# Designing a minibinder for an MftR C-terminal domain

The target is an MftR C-terminal domain-containing protein from Actinomycetes.

Target sequence: MQAALRILDAELTAMTAGLAASGDPDSAIAGYRRFGELIDATPSLRAYQSDTMDRFVTVAAELLAERVGLSPGDPEPQIAAAALLGLWRVQFQSLRRHLATTSDPAKLHNEVTTDVRRAARLIENGLTSSWPS

Starting binder: DDIELEILFLLKPATIYKKAFKYLLKKYKDPEIQKELKFLYGMFKKFFKDVRRKNYSKEDIEKVKKRIVRNFGFGDELED

Co-folded model of the target and the binder:
């Protein structure tokens, strides 16, 4: 859990720092919005994202199963892998939603972090009670 | 284990975003779209380069890349 949150926060921090340091913050925010819109309008890219996410879930399940001596096909590493990689989706969707209502990098960072930590708490509570560690 | 998961979590968006940026920059030639996407892609590349360089050995990154290639059969988009 903490490894995933560390990388997600590093990604968000780099994005918001880039917005803050931009000589044209409005253009940088427009670029984020445009990227999301163009992906949504491109079924082949959406299919690629879905397929790639599934493949990364498979690899994450292998790593998690090795860590605790389970099979990658066991339900525990499978659900944990899907849930942890799902946090990236939560962050991405939260970022797009909040970018529609604010261009303040600090406010954006705080709002997105709040959403991601809510999701992470649900996962952590479920995984902690079921996951051998 | 946590290092391998961190690297996996780093390489996932790198793989997805790189493909998306290259495709969209090739498809959309409007100068404003080009400017917007190039700036965003540059920020994204800088983030992944900085995090990789400061936190992870080349050996650990290559180990995770090899595991990913085994599942994908497509490895050159993982170099960044």
């Amino acid at each position: 859990m903490q490894a995933a949150l560390r990388i997600l926060d590093a990604e968000l921090t780099a994005m918001t720092a880039g917005l803050a340091a931009s000589g044209d913050p409005d253009s940088a925010i427009a670029g984020y919005r445009r990227f999301g819109e163009l992906i949504d309008a491109t079924p082949s890219l959406r299919a690629y994202q879905s397929d790639t996410m599934d493949r990364f879930v498979t690899v994450a399940a292998e790593l998690l199963a090795e860590r605790v001596g389970l099979s990658p096909g066991d339900p525990e590493p499978q659900i944990a892998a899907a849930a942890l990689l799902g946090l990236w989706r939560v962050q991405f969707q939260s970022l797009r939603r909040h970018l529609a209502t604010t261009s303040d990098p600090a406010k954006l960072h705080n709002e997105v972090t709040t959403d991601v930590r809510r999701a992470a708490r649900l996962i952590e509570n479920g995984l902690t009670s079921s996951w051998p560690s | 284990d946590d290092i391998e998961l961190e690297i996996l979590f780093l390489l996932k968006p790198a793989t997805i975003y790189k493909k998306a940026f290259k495709y969209l920059l090739k498809k959309y030639k409007d100068p404003e779209i080009q400017k917007e996407l190039k700036f965003l892609y540059g920020m994204f590349k800088k983030f992944f380069k900085d995090v990789r360089r400061k936190n992870y050995s080349k050996e650990d990154i290559e180990k995770v890349k090899k595991r990913i290639v085994r599942n994908f059969g497509f490895g050159d988009e993982l170099e960044d």

Every structure here, and every gain, loss or tie, is computed rather than measured.

## Binder helix 1 and its neighbours

Problem: Binder L8 touches target F56, V59 and A60; binder A20, target F35 and L45; binder F72, target R55 and F56. What do L8→W, A20→N and F72→E do together?

Solution: The design comes out behind the starting binder in the prediction. W8 hydrogen-bonds to the target's F56 backbone and E72 forms a salt bridge with target R55, but N20 loses target L45. Polar groups may suit these largely nonpolar sites poorly, though no edit is isolated.

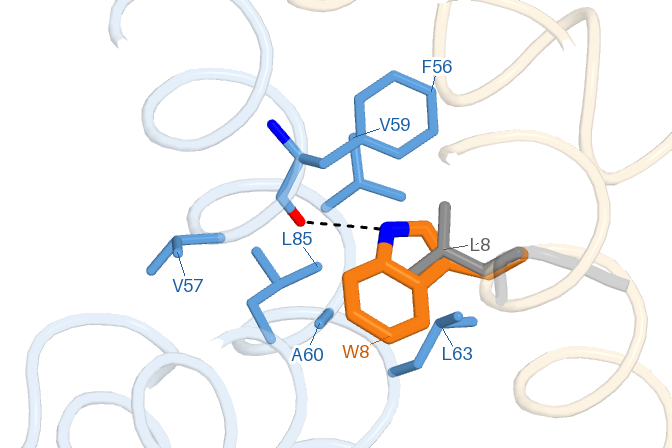
L8→W near target F56, V59 and L63, with the old side chain gray, the new one orange and target residues blue. These views use one predicted model apiece and draw its polar contacts as dashes; some don't hold up in repeat predictions, and the text doesn't count them.

Problem: Binder T15 rests against target F56. How does T15→V fare?

Solution: It is a better predicted binder and becomes the current lead. V15 only grazes target Y48, T52 and F56, so contacts explain little; a methyl may suit these aromatic neighbours better than a hydroxyl.

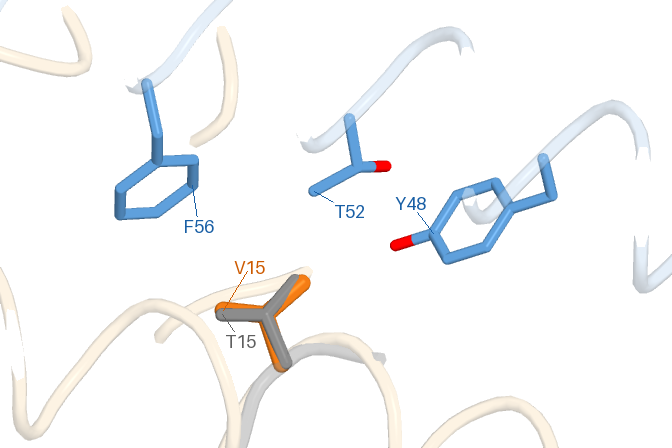
T15→V near target Y48, T52 and F56.

Problem: Binder E4 touches target L63, binder E6 meets target A3 and forms a salt bridge with R6, and binder I33 touches target R34. What follows from E4→D, E6→Q and I33→F?

Solution: The design is predicted to bind far more weakly. D4 keeps its contact and F33 adds target L38, but Q6 loses the salt bridge, one possible cause among the combined changes.

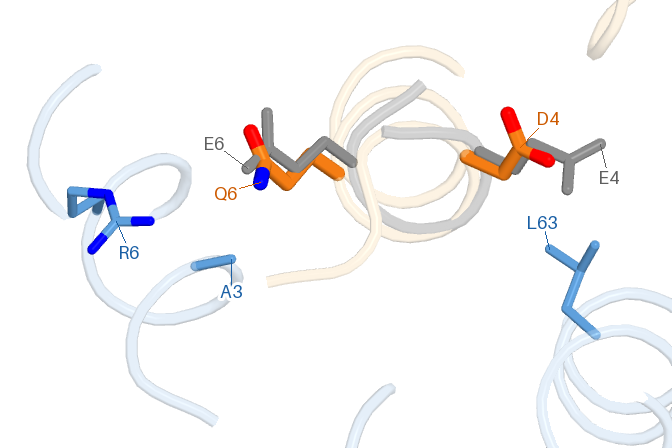
E6→Q and E4→D near target A3, R6 and L63.

## Binder helices 2 and 3

Problem: Binder F44 lies against target E11 and Y32. What does F44→Y do?

Solution: The prediction hardly moves, and the current lead stays. Y44 adds a hydrogen bond to target Y32, perhaps merely replacing one to water.

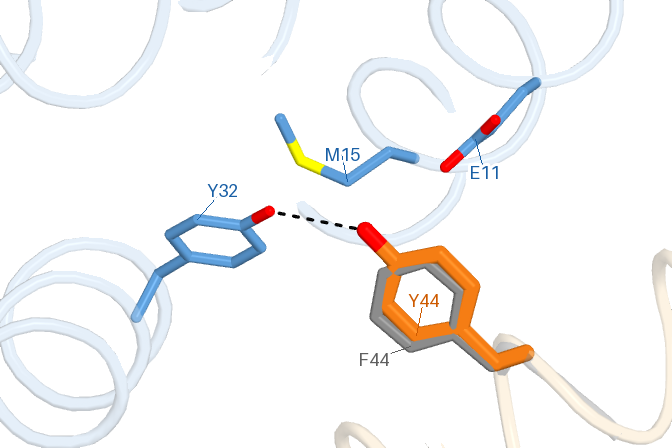
F44→Y near target E11, M15 and Y32.

Problem: Binder M43 contacts target M15 and G18. What about M43→T?

Solution: The edit is predicted to be harmless but is not kept. T43 just brushes target A14 and G18, suggesting that methionine's reach contributes little.

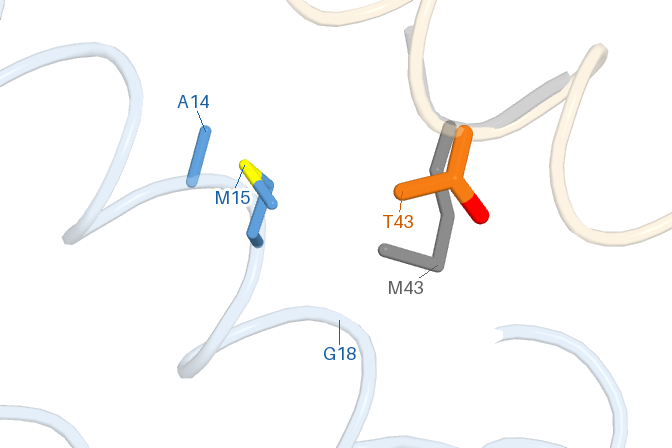
M43→T near target A14, M15 and G18.

Problem: Binder N71 touches target V59 and hydrogen-bonds to E62. How does N71→R compare?

Solution: It is expected neither to help nor to hurt. R71 forms a salt bridge with target E62, which may add little over the existing hydrogen bond.

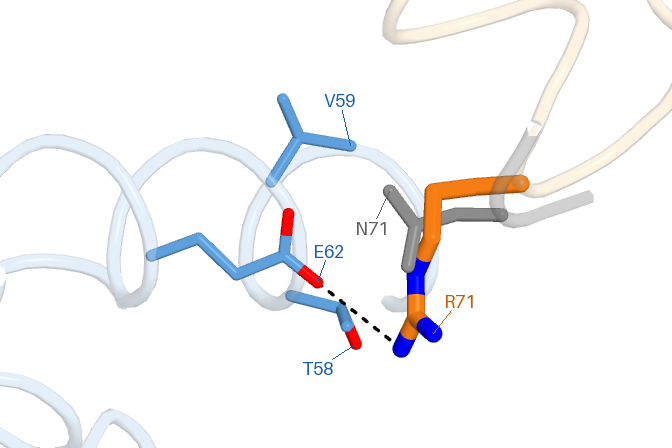
N71→R near target T58, V59 and E62.

## Along binder helix 1

Problem: Binder Y17 touches target F35 and hydrogen-bonds to E11. What happens with Y17→K?

Solution: This is a much poorer predicted binder, and it sits differently on the target. K17 forms a salt bridge with target E11 and touches W88, but loses F35. Charge apparently cannot replace the aromatic ring.

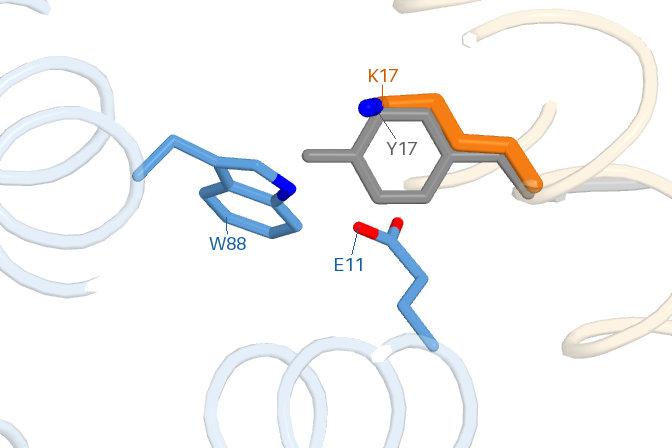
Y17→K near target E11 and W88, with the old binder laid onto the new pose.

Problem: Binder E4 touches target L63. What does E4→D do alone?

Solution: It comes out level with the current lead in the prediction. D4 still touches target L63, so the earlier loss probably involved E6→Q, I33→F or both.

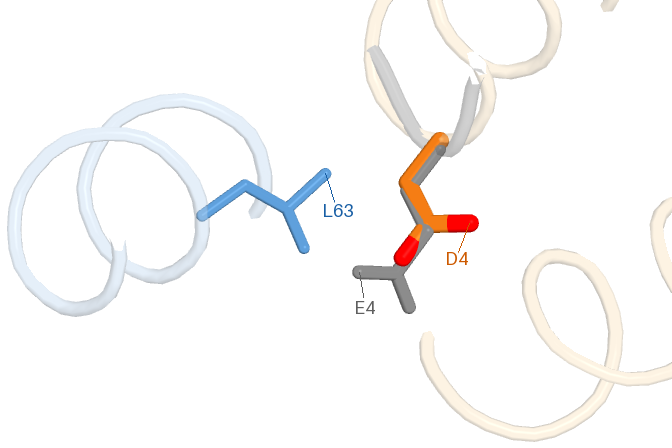
E4→D near target L63.

Problem: Binder E4 touches target L63; binder L5, target L63 and L64; binder L8, target F56, V59 and A60. How do E4→R, L5→A and L8→E fare?

Solution: The design falls far behind in the prediction, and its placement is too uncertain to read contacts from. Shrinking one leucine and charging the other plausibly spoils a hydrophobic patch, though R4 may contribute.

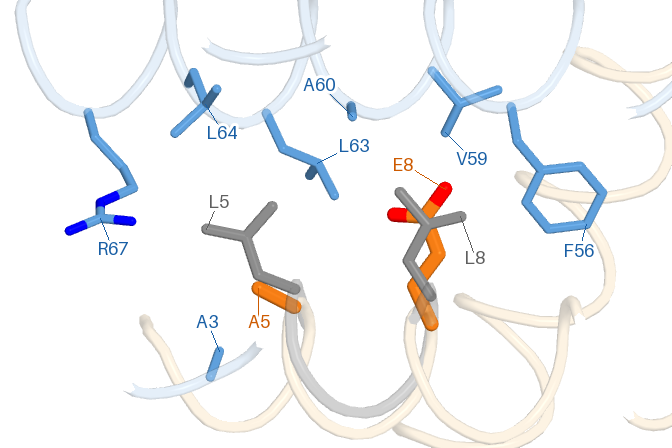
L5→A and L8→E near target F56, V59, L63 and L64, with the variant laid onto the earlier design's pose.

Problem: Binder K12 lies among target M53, F56, L85 and W88. What does K12→F do?

Solution: The design is predicted to bind more tightly and becomes the current lead. F12 contacts target T52, M53, F56 and W88, while binder V15 and I16 settle against target Y48. A ring likely suits this greasy pocket better than a charge, which is costly to bury.

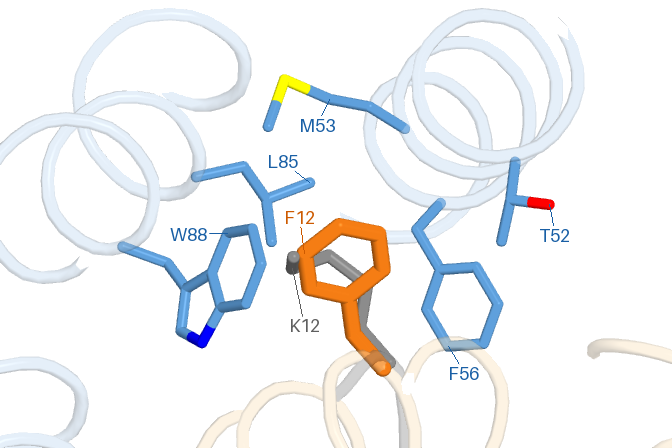
K12→F near target T52, M53, F56, L85 and W88.

Problem: Binder D2 forms a salt bridge with target R67, binder P13 touches target W88, and binder F21 touches target F35. What follows from D2→Q, P13→N and F21→W?

Solution: Together they are expected to hurt. N13 hydrogen-bonds to target W88 and W21 keeps F35, but the salt bridge disappears and binder V15 and I16 leave target Y48. Either loss could matter; no edit can be singled out.

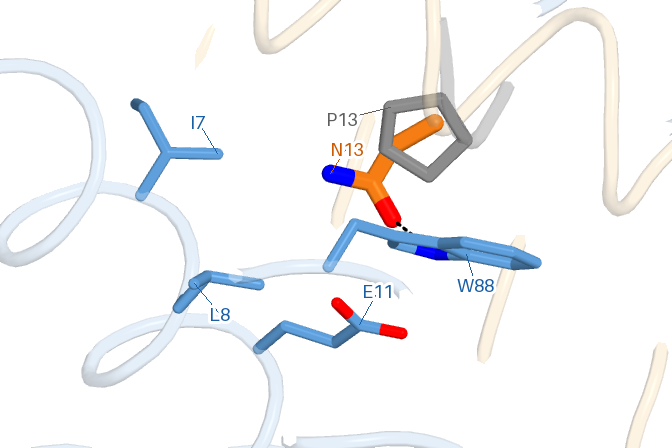
P13→N near target I7, L8, E11 and W88.

Problem: Binder K19 rests on target Y48. How does K19→R compare?

Solution: The prediction is about the same. R19 also rests on target Y48, so either long, positive side chain seems adequate.

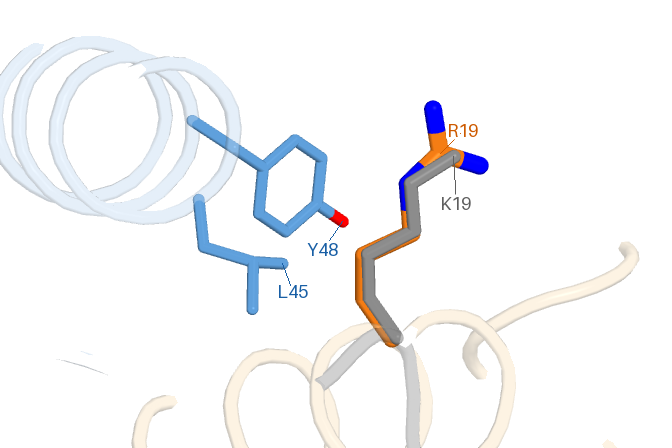
K19→R near target L45 and Y48.

## Around the target's aromatic residues and their edges

Problem: Binder P13 touches target W88; binder Y23, target T42 and L45; binder F72, target R55, T58 and V59. What do P13→Q, Y23→E and F72→I do?

Solution: The design comes out ahead in the prediction, and all three edits enter the current lead. Q13 keeps target W88, E23 keeps L45, and I72 meets R55, F56 and V59. Binder Y17 gains a hydrogen bond to target W88. Removing proline may steady helix 1, but the credit cannot be divided.

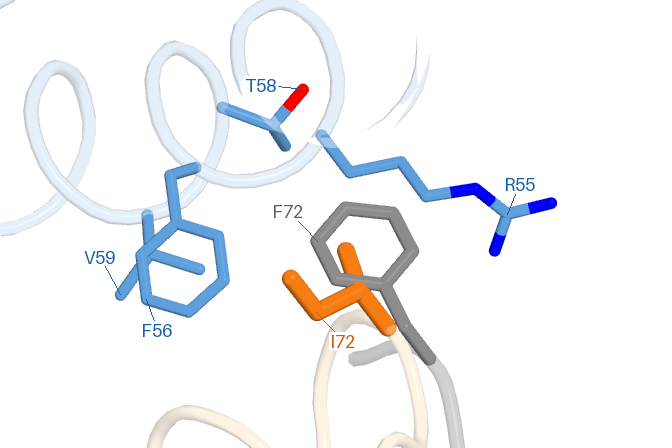
F72→I near target R55, F56, T58 and V59.

Problem: Binder K19 still touches target Y48. What does K19→R do in this setting?

Solution: Again it is predicted to be harmless, and lysine stays. R19 keeps that contact, and a new hydrogen bond from binder Q13 to target E11 brings no evident benefit.

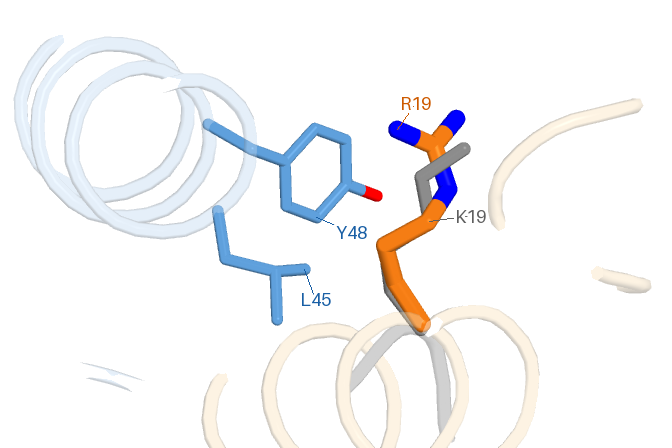
K19→R near target L45 and Y48.

Problem: Binder M43 contacts target M15 and G18. What about M43→F?

Solution: Predicted binding is essentially unchanged. F43 touches target A14 and M15. With threonine also tolerated, size seems unimportant here.

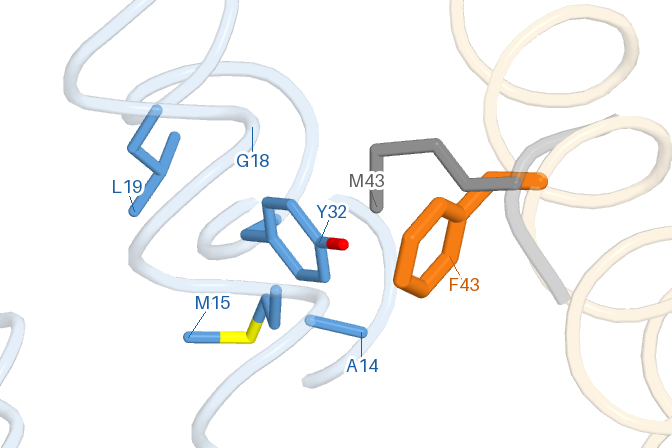
M43→F near target A14, M15 and G18.

Problem: Binder E6 touches target A3 and I7 and forms a salt bridge with R6. Binder I33 meets target R34, and binder L40 meets target Y32 and F35. How do E6→M, I33→M and L40→A fare?

Solution: The combination is predicted to be harmful. M6 touches target I7 and A10 but loses R6, which binder D2 picks up. M33 makes only glancing contact, and A40 loses target Y32. Thinner packing and the loss of E6 are both plausible causes.

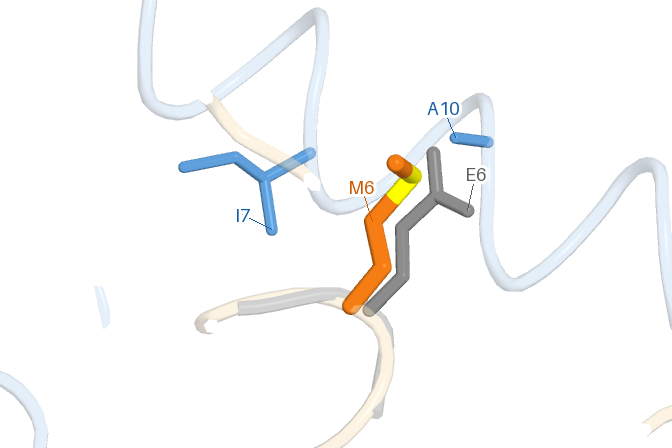
E6→M near target I7 and A10, with the old binder laid onto the new pose.

Problem: Binder F12 sits among target T52, M53, F56, L85 and W88. What does F12→W do?

Solution: It ties with the current lead in the prediction. W12 keeps these partners except T52, suggesting that the pocket accepts either ring without rewarding extra bulk.

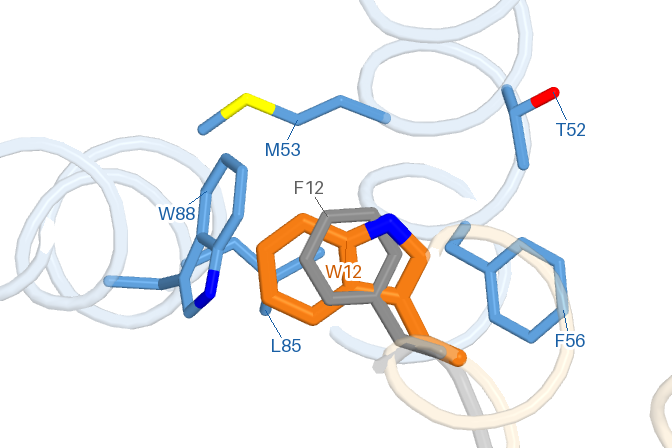
F12→W near target T52, M53, F56, L85 and W88.

Problem: Binder F39 skims target G18, L19, S22 and A28. How does F39→H compare?

Solution: No real change is predicted. H39 makes no lasting contact with the target, so this position probably contributes little.

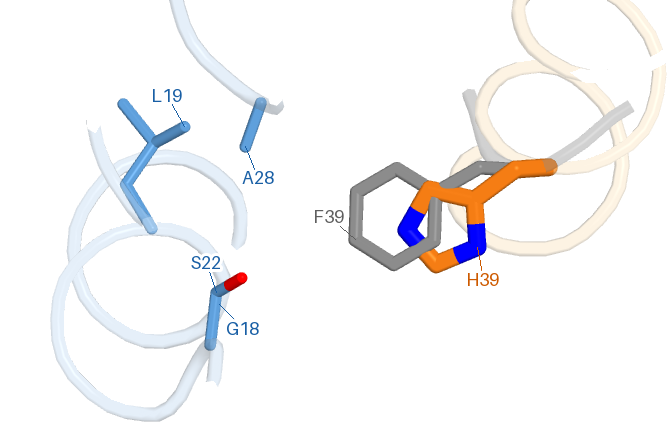
F39→H near target G18, L19, S22 and A28.

Problem: Binder F9 contacts target A4, I7, L8, L85 and W88. What happens with F9→M?

Solution: The edit is expected to be neutral and is not kept. M9 loses target W88 but retains the others, so a flexible hydrophobic side chain seems sufficient.

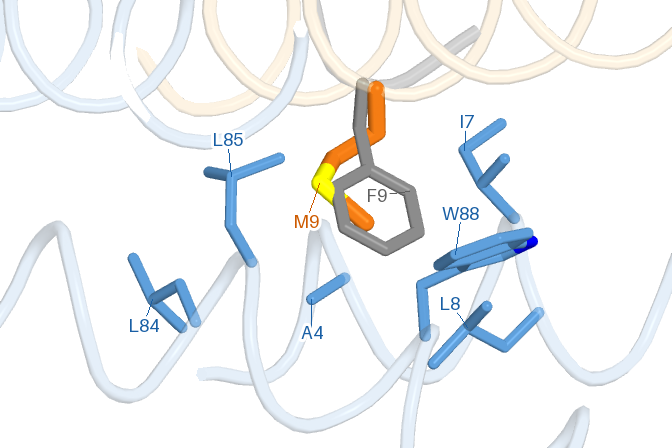
F9→M near target A4, I7, L8, L85 and W88.

## What the target wants

The best design carries K12→F, P13→Q, T15→V, Y23→E and F72→I. It comes out far ahead of the starting binder in the prediction, with a confidently modelled interface.

Final binder: DDIELEILFLLFQAVIYKKAFKELLKKYKDPEIQKELKFLYGMFKKFFKDVRRKNYSKEDIEKVKKRIVRNIGFGDELED

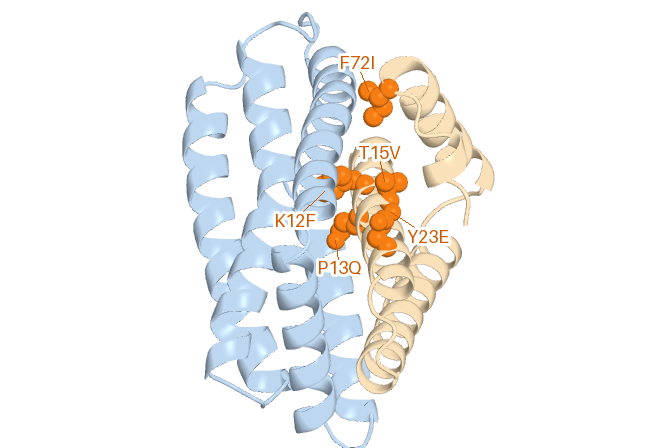
The final complex, with the target pale blue, the binder pale orange and side chains that differ from the start as orange spheres.

The predictions favor a largely hydrophobic face on binder helix 1. Position 12 suits F or W in the pocket lined by target M53, F56, L85 and W88. Position 17 prefers tyrosine to lysine, touching target F35 and hydrogen-bonding to E11 and W88. Position 15 prefers valine to threonine, and position 9 accepts F or M. Binder L5 and L8, against the patch around target A60 and L63, and binder L40, against target Y32 and F35, look worth keeping, though they change only alongside other edits.

The same caution applies to binder D2 and E6, whose negative charges pair with target R67 and R6, and to Q13, E23 and I72, which are favored as a set. Binder positions 4, 19, 39, 43, 44 and 71 tolerate the single edits tried. The predictions argue against lysine at 12 or 17, against stripping hydrophobic bulk from the contact face, and against counting on an extra hydrogen bond or salt bridge to improve a design.